# Mutating a helical minibinder against a Knr4/Smi1-like domain-containing protein

The binding site on this Knr4/Smi1-like domain-containing protein posed a mixed chemical problem. Acidic side chains, which are costly to take out of water, lay among aromatic and aliphatic ones, and much of the surface was built from loops. A binder had to cover the nonpolar parts while accommodating the charges around them. All structures and changes in binding described here were predicted by computer, not measured in the laboratory.

Target sequence: MNNLNINNIQKHYSIVFPHEYLEFQRKTDGQAFDMIENGEVIDWEIRFSALDDQFIANNINLVDDVNPDPSRIIPFAWSVSSGNNYLLDYRKNSESPAVLVMDHEEAMVREDAESESETPEEAQQLLEENVREIADNFNAFIACLKTRPSDPVE

Starting binder, 68 residues: MSKKEREREERRAKVFFGILMNHFTELYKVGRVSEKNYERAKKIYNKPPKNVPTYEELLKFRDRIFFN

Folding the sequences together gives this model.
Amino acid sequence: MNNLNINNIQKHYSIVFPHEYLEFQRKTDGQAFDMIENGEVIDWEIRFSALDDQFIANNINLVDDVNPDPSRIIPFAWSVSSGNNYLLDYRKNSESPAVLVMDHEEAMVREDAESESETPEEAQQLLEENVREIADNFNAFIACLKTRPSDPVE
Amino acid sequence: MSKKEREREERRAKVFFGILMNHFTELYKVGRVSEKNYERAKKIYNKPPKNVPTYEELLKFRDRIFFN
């Protein structure tokens, strides 16, 4: 994990990553997780996006077309089992972002949301349906995770 | 299917394929996907398609790469 890359990402989005997120990434680099709810695995092989020189480009070019607010909602993890993306949402609390989940298989593309809407507010409402809040902050999110054993290489 | 509906499906499939390629790249970095399969995925993604793969074709492609 490279401090220059982290600083560049934070500058690009005008954010400060939560300390607990950065510490978690450092301690668990390369590990995958399962999400547990009520004793059951509800999403498996969740992986954290690398904090490298591709982080911004990957988010801008690939996820922003379905992201309701790309400047304040920052993808940071995703699931092999579901294809879901997990995002930090800085819109309500810039010091303690919430965690959202996006089901990209059902996500409406921005151009389509705009073409189906009469006002910018309606288009924004359609894009907001692409995401759902699942945790108030990062610590609440990782409290639901358990470390997954290493997977075989194909 | 109308022209408008076809264009919507093409946009949806393009975004989905881009997201899949991002996920494949991350899996390759951690050794979850072989170099052979990663290069195969990139070749398919970079095809100058008269047709982008349909959304259903992309789901089957993901399953083949992730779960084989």

In the starting model, the binder's first helix made most of the contacts. Its R8 and R11 faced the target's E111, D112 and E116, while V15, F16, I19, H23 and L27 lay along a stretch that included the target's V109, H104, L62 and W78. A binder loop and the third helix supplied the rest. Each mutant was built on, and compared with, the best design at that point, called the current lead. Mutation names always refer to the binder.

## 1. R32K

Following R32K, the binder was predicted to bind the target more weakly. In the loop after the first helix, R32 had formed salt bridges with the target's E45 and D151, despite lying near the target's positive R47. The lysine mutant could not be placed reliably. Lysine kept the charge, so the reach and broad hydrogen-bonding surface of arginine's guanidinium group probably mattered too.

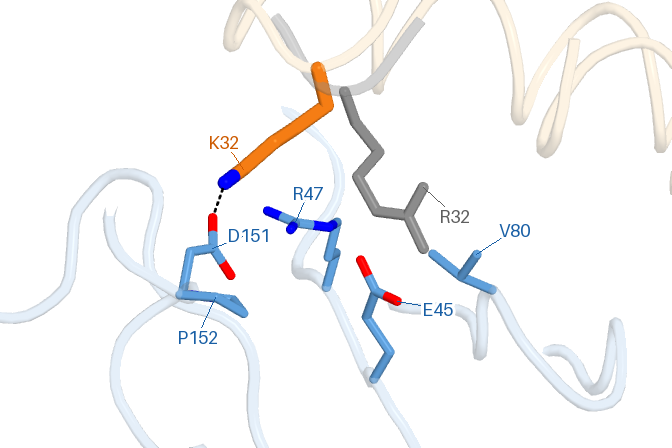
R32K near the target's E45, R47 and D151, with the old side chain in gray, the new one in orange and target residues in blue. Dashes in these pictures mark polar contacts in a single prediction; the text counts only contacts that most of the models share.

## 2. R11Y

With R11Y, predicted affinity fell sharply. R11, in the first helix, had rested against the target's E111 and paired with the charges of E111 and D112. No dependable binding mode emerged with tyrosine, plausibly because a neutral ring could not compensate these carboxylates.

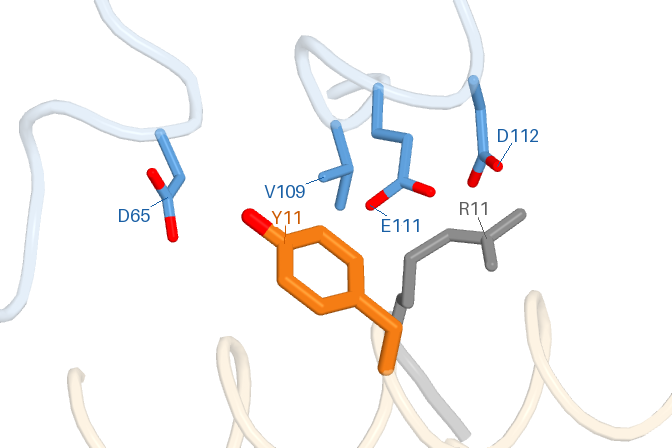
R11Y, laid onto the earlier design's pose, beside the target's V109, E111 and D112.

## 3. E26H, R32L and F67H

The mutant combining E26H, R32L and F67H performed far worse than the current lead in prediction, and its placement was uncertain. E26, in the first helix, had lain against the target's W78 and near the like charge of D52, while F67, in the third, had no consistent partner. Leucine could not reproduce the salt bridges of R32, a likely contributor, but the effects of the three mutations could not be separated.

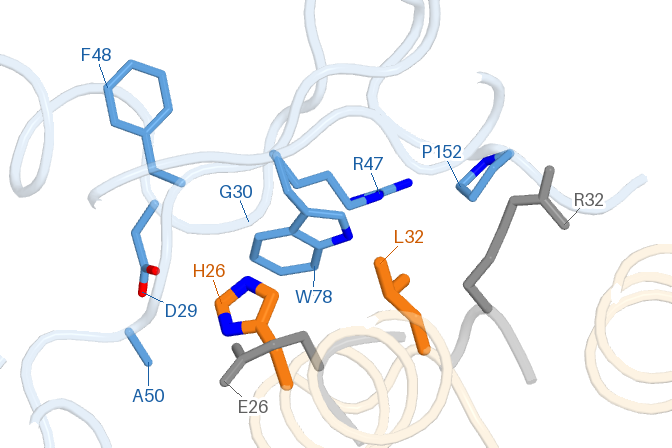
E26H and R32L, with target residues including R47, W78 and P152.

## 4. F66Y

It seemed that F66Y was inconsequential for predicted binding. Either ring at this third-helix position contacted the target's V80, suggesting that the added hydroxyl was tolerated but offered little. Elsewhere, binder L27 gained contact with V80, and binder H23 lost its hydrogen bond to the target's N85. The mutation was not kept.

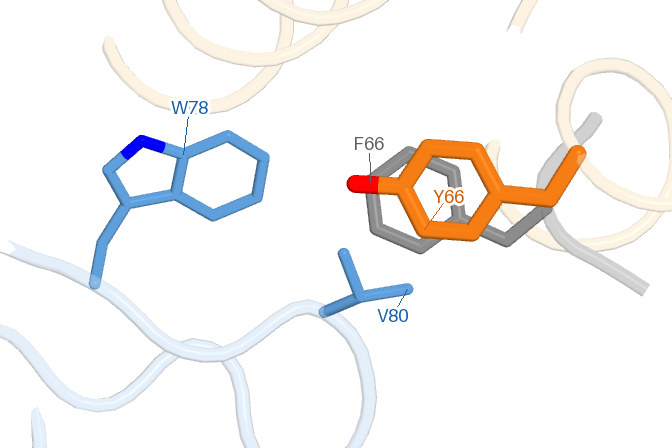
F66Y beside the target's W78 and V80.

## 5. R8N

The predicted outcome of R8N was a large loss in target engagement. From the first helix, R8 had lain against the target's D112 and E116 and formed a salt bridge with E116. Asparagine is short and uncharged, and probably could not serve this acidic helix. The mutant had no well-defined position on the target.

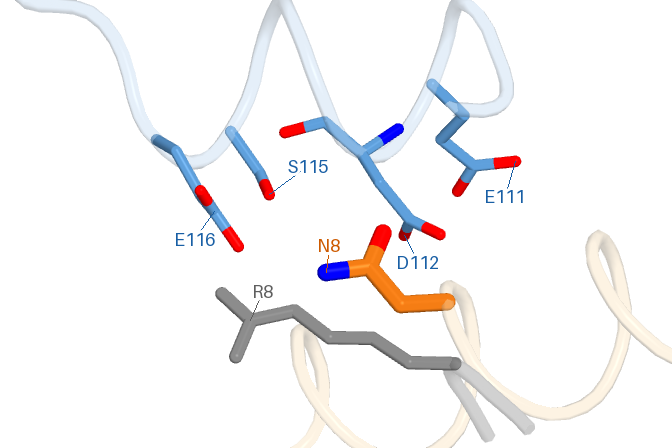
R8N, laid onto the earlier design's pose, near the target's D112 and E116.

## 6. R62Q

The R62Q mutant's predicted affinity decreased, and its placement became unreliable. R62, in the third helix, had only grazed the target's S82 and G83. So light a contact did not explain the loss, although removing a positive charge near an acidic target may have contributed.

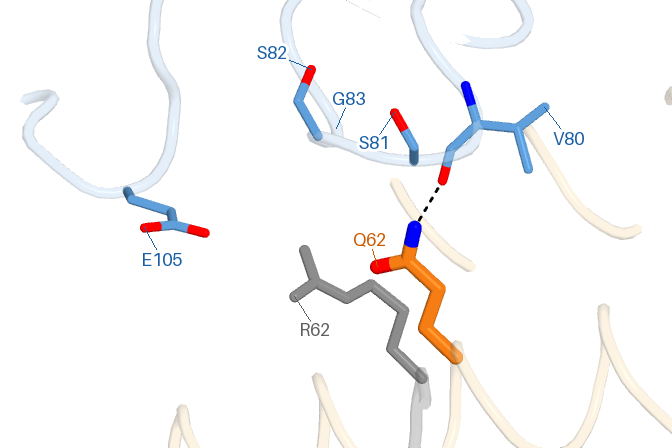
R62Q next to the target's V80, S81, S82 and G83.

## 7. R32M

Following R32M, the binder was expected to bind more weakly, and no trustworthy complex was obtained. Methionine offered a long, flexible chain but no charge for the target's E45 and D151. Together with the lysine result, this suggested that neither length nor charge alone could replace arginine.

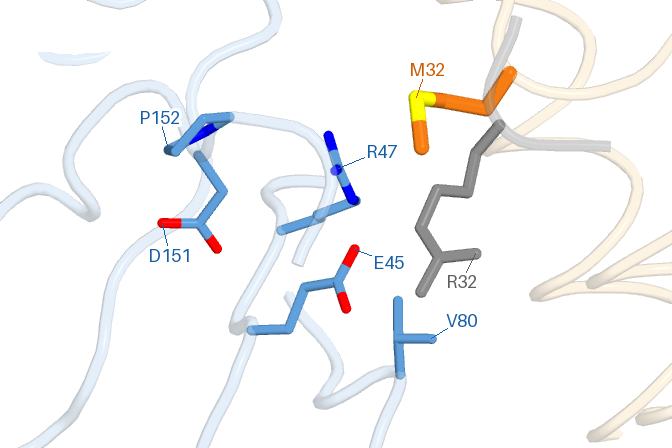
R32M near the target's E45, R47 and D151.

## 8. I65Y

With I65Y, computed affinity rose, and this mutant replaced the starting design as the current lead. Neither isoleucine nor tyrosine at this third-helix position touched the target consistently, and the neighboring binder F66 lost its contact with the target's V80. The contacts therefore left the gain unexplained.

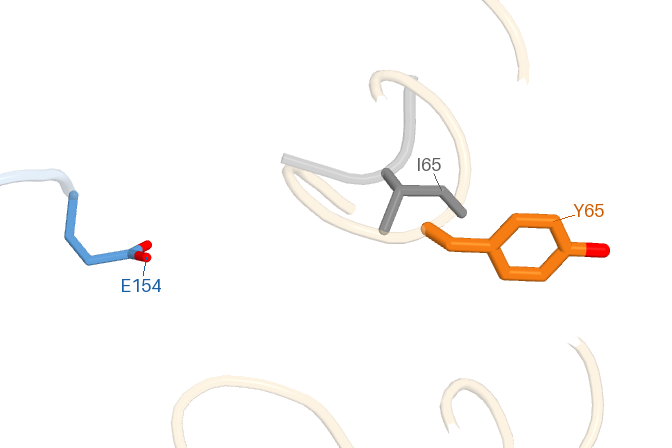
I65Y with the target's E154.

## 9. F61L

In prediction, the F61L mutant performed on par with the current lead and was not adopted. Position 61, in the third helix, had no regular target partner with either side chain. A smaller hydrophobic residue apparently served as well as the ring.

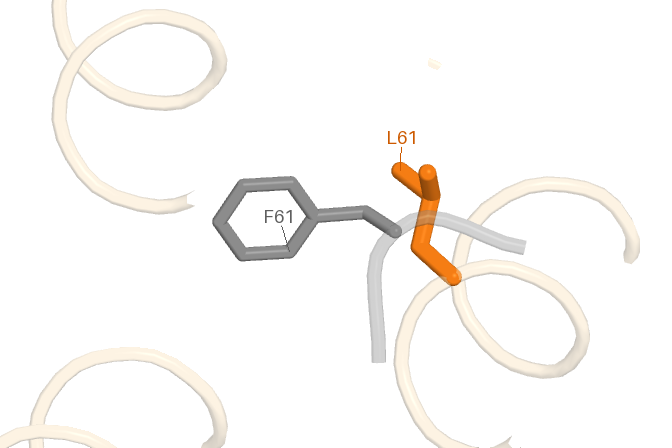
F61L, with no target residue close enough to be drawn.

## 10. P53E

P53E appeared strongly unfavorable to predicted binding. P53 sat at the start of the third helix without a lasting target contact, yet the mutant could not be docked with confidence. Replacing proline frees the backbone, and glutamate adds a charge, but the contacts did not show whether either was responsible.

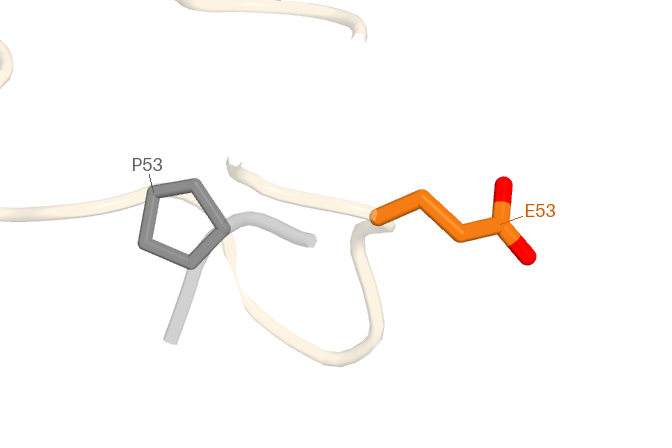
P53E, laid onto the earlier design's pose, with no target residue close enough to be drawn.

## 11. F17Q

For F17Q, the predicted outcome was a loss of engagement. Neither residue at this first-helix position made a persistent contact with the target. Binder H23 lost its hydrogen bond to the target's N85, but that had also happened with F66Y at no evident cost, so it was a weak explanation.

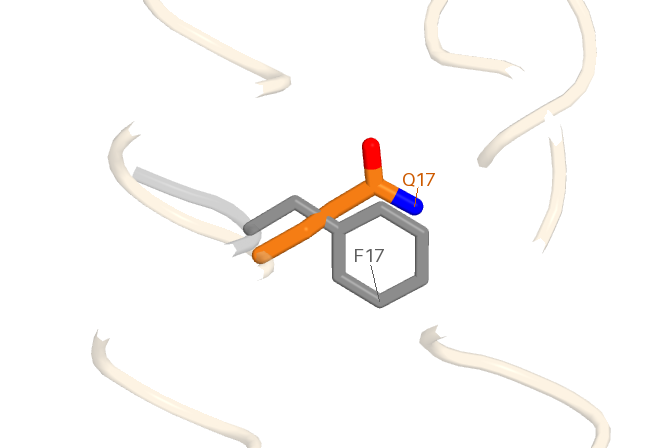
F17Q, with no target residue near enough to appear.

## 12. R32E

The R32E mutant's computed affinity decreased steeply, and its binding mode was unresolved. In the current lead, R32 had formed a salt bridge with the target's E45. Glutamate might have suited the nearby target R47, but it probably faced repulsion from E45. The larger loss than with lysine or methionine suggested that acidic neighbors dominated this spot.

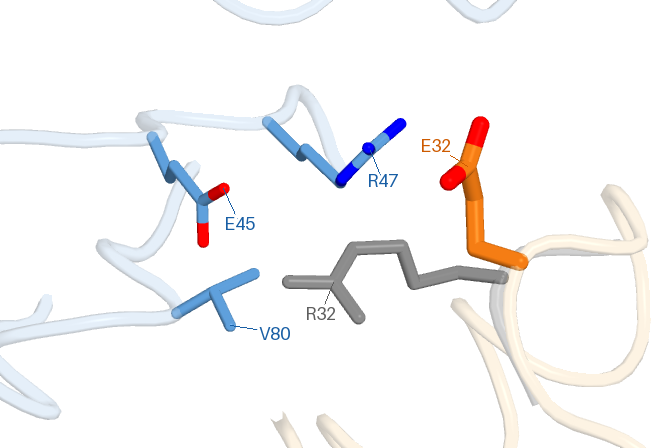
R32E beside the target's E45, R47 and V80.

## 13. R40E, P53E and F61L

Following R40E, P53E and F61L together, the binder was predicted to bind more strongly, and all three joined I65Y in the current lead. None of these positions, 40 in the second helix or 53 and 61 in the third, contacted the target consistently before or after.

The interface shifted elsewhere. Binder F16 gained contact with the target's V66 and A107, and binder L27 with V80. The binder's H23 lost its hydrogen bond to target N85, its E26 left target W78, and its K29 lost a salt bridge with target D52. Better nonpolar contact may have outweighed these losses, but no single mutation could be credited. Alone, P53E had been strongly unfavorable and F61L neutral, and R40E was never tested separately.

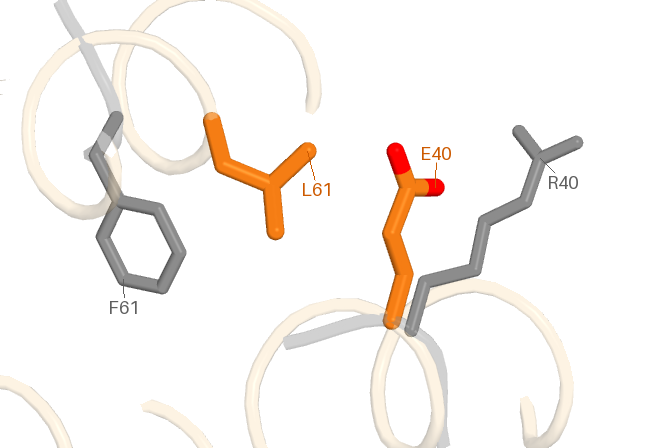
R40E and F61L, with the old binder laid onto the new pose and no target residue close enough to be drawn.

## 14. N37D

With N37D, predicted affinity fell. N37, in the second helix, had brushed the target's E154, whereas aspartate made no regular contact. The side chains are nearly the same shape, so repulsion between carboxylates was a reasonable inference. Binder V15 gained contact with target D65, while the binder's H23 and F67 lost the target's G83 and W44, respectively.

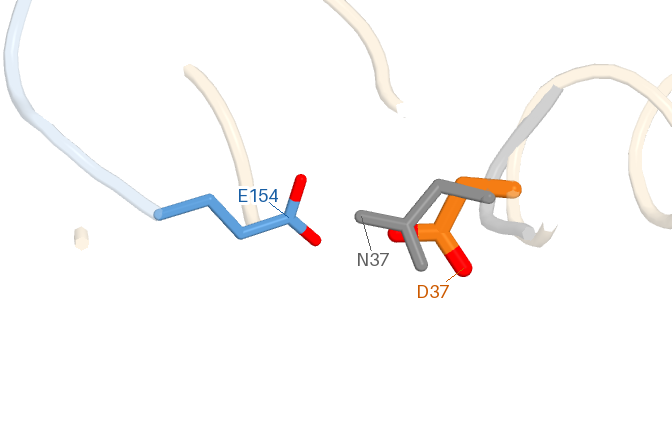
N37D near the target's E154.

## 15. S34P

The S34P mutant performed far worse than the current lead in prediction and had no reliable placement. S34 had made only marginal contact with the target's E154, but it shared a loop with binder R32. Proline removes a hydroxyl and a backbone hydrogen-bond donor and restricts the chain, so it may have distorted that loop.

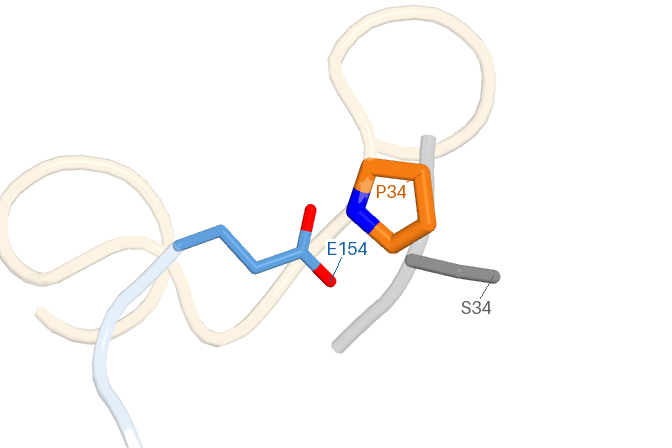
S34P beside the target's E154.

## 16. Y55D

It seemed that Y55D was unfavorable to predicted binding. Y55, in the third helix, had lightly touched the target's H104, and the shorter aspartate found no stable partner. Binder F16 lost the target's V66 and A107, and binder R32 no longer lay against target E45. New contacts from binder I19 to target H104 and from binder N22 to target N58, including a hydrogen bond, evidently did not compensate. The ring may have helped seat the neighboring first helix.

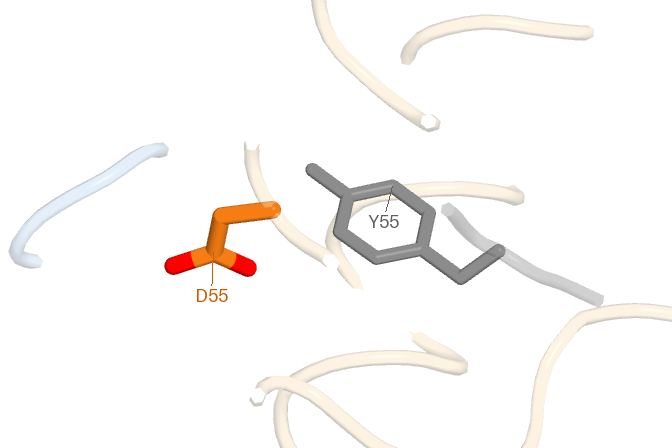
Y55D, with the old binder laid onto the new pose and no target residue close enough to be drawn.

## 17. Y65I

The predicted outcome of Y65I was a large improvement, and the reversion entered the current lead. Tyrosine had only skimmed the target's E154, whereas isoleucine settled against it. The compact side chain may have fitted better once R40E, P53E and F61L were present. Because tyrosine had been favored before those mutations, the preference appeared to depend on the rest of the binder.

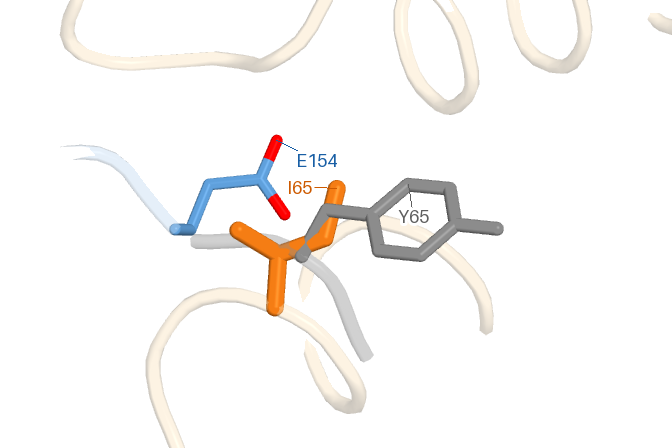
Y65I beside the target's E154.

## 18. F17Q

The F17Q mutant's predicted affinity increased on this background, and the mutation was kept. Position 17 again had no consistent target contact. However, binder F16 reached the target's M102, binder H23 met target V80, and binder R62 formed a hydrogen bond to the backbone of V80. Binder R32 lost its close packing with target E45, and binder F67 left target W44. The effect was probably indirect, and the contacts did not reveal why the same mutation had been unfavorable earlier.

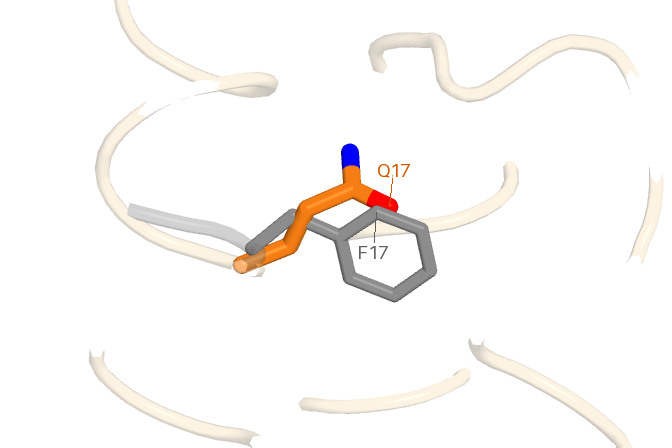
F17Q in the later design, with no target residue close enough to be drawn.

## The final design and what the target favored

The last mutant was the best overall. It differed from the start by F17Q, R40E, P53E and F61L, and was predicted to bind far better, with a confidently modelled interface.

Final binder: MSKKEREREERRAKVFQGILMNHFTELYKVGRVSEKNYEEAKKIYNKPPKNVETYEELLKLRDRIFFN

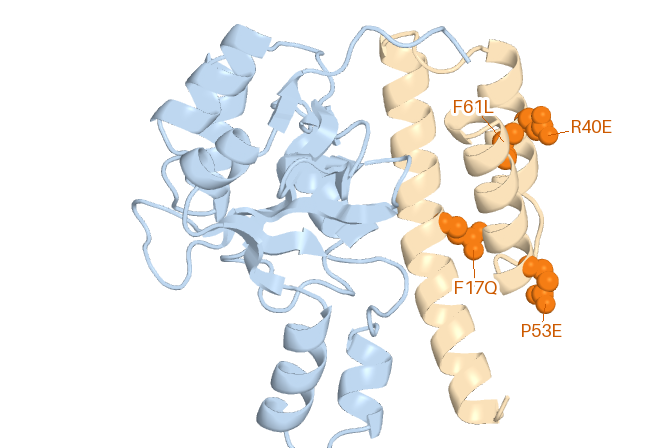
The final complex, with the target in pale blue, the binder in pale orange and side chains that differ from the start as orange spheres.

None of the retained mutations contacted the target consistently, and P53E, F17Q and the choice at position 65 all changed in effect with the background. Such mutations were best judged in the design that would carry them.

The predictions favored arginine at binder positions 8 and 11, facing the target's E111, D112 and E116, and at 32, pairing with the target's E45 and D151. They also favored R62, which finally formed hydrogen bonds to the backbone of target V80 and S81. Between the charged anchors, the binder's V15, F16, I19, H23 and L27 covered the target's L62, V66, W78, V80, M102 and A107. These positions were never mutated, so the case for nonpolar or aromatic side chains there rested on the modelled contacts alone.

At the edges, the predictions favored small, neutral hydrogen-bond donors at binder positions 34 and 37, which bonded to the backbone of target E154, with binder I65 alongside. They favored tyrosine at 55, which bonded to target H104, and accepted phenylalanine or tyrosine at 66, against target V80. They argued against replacing the interface arginines, even with lysine at 32, against proline at 34, and against acidic side chains at 32, 37 or 55.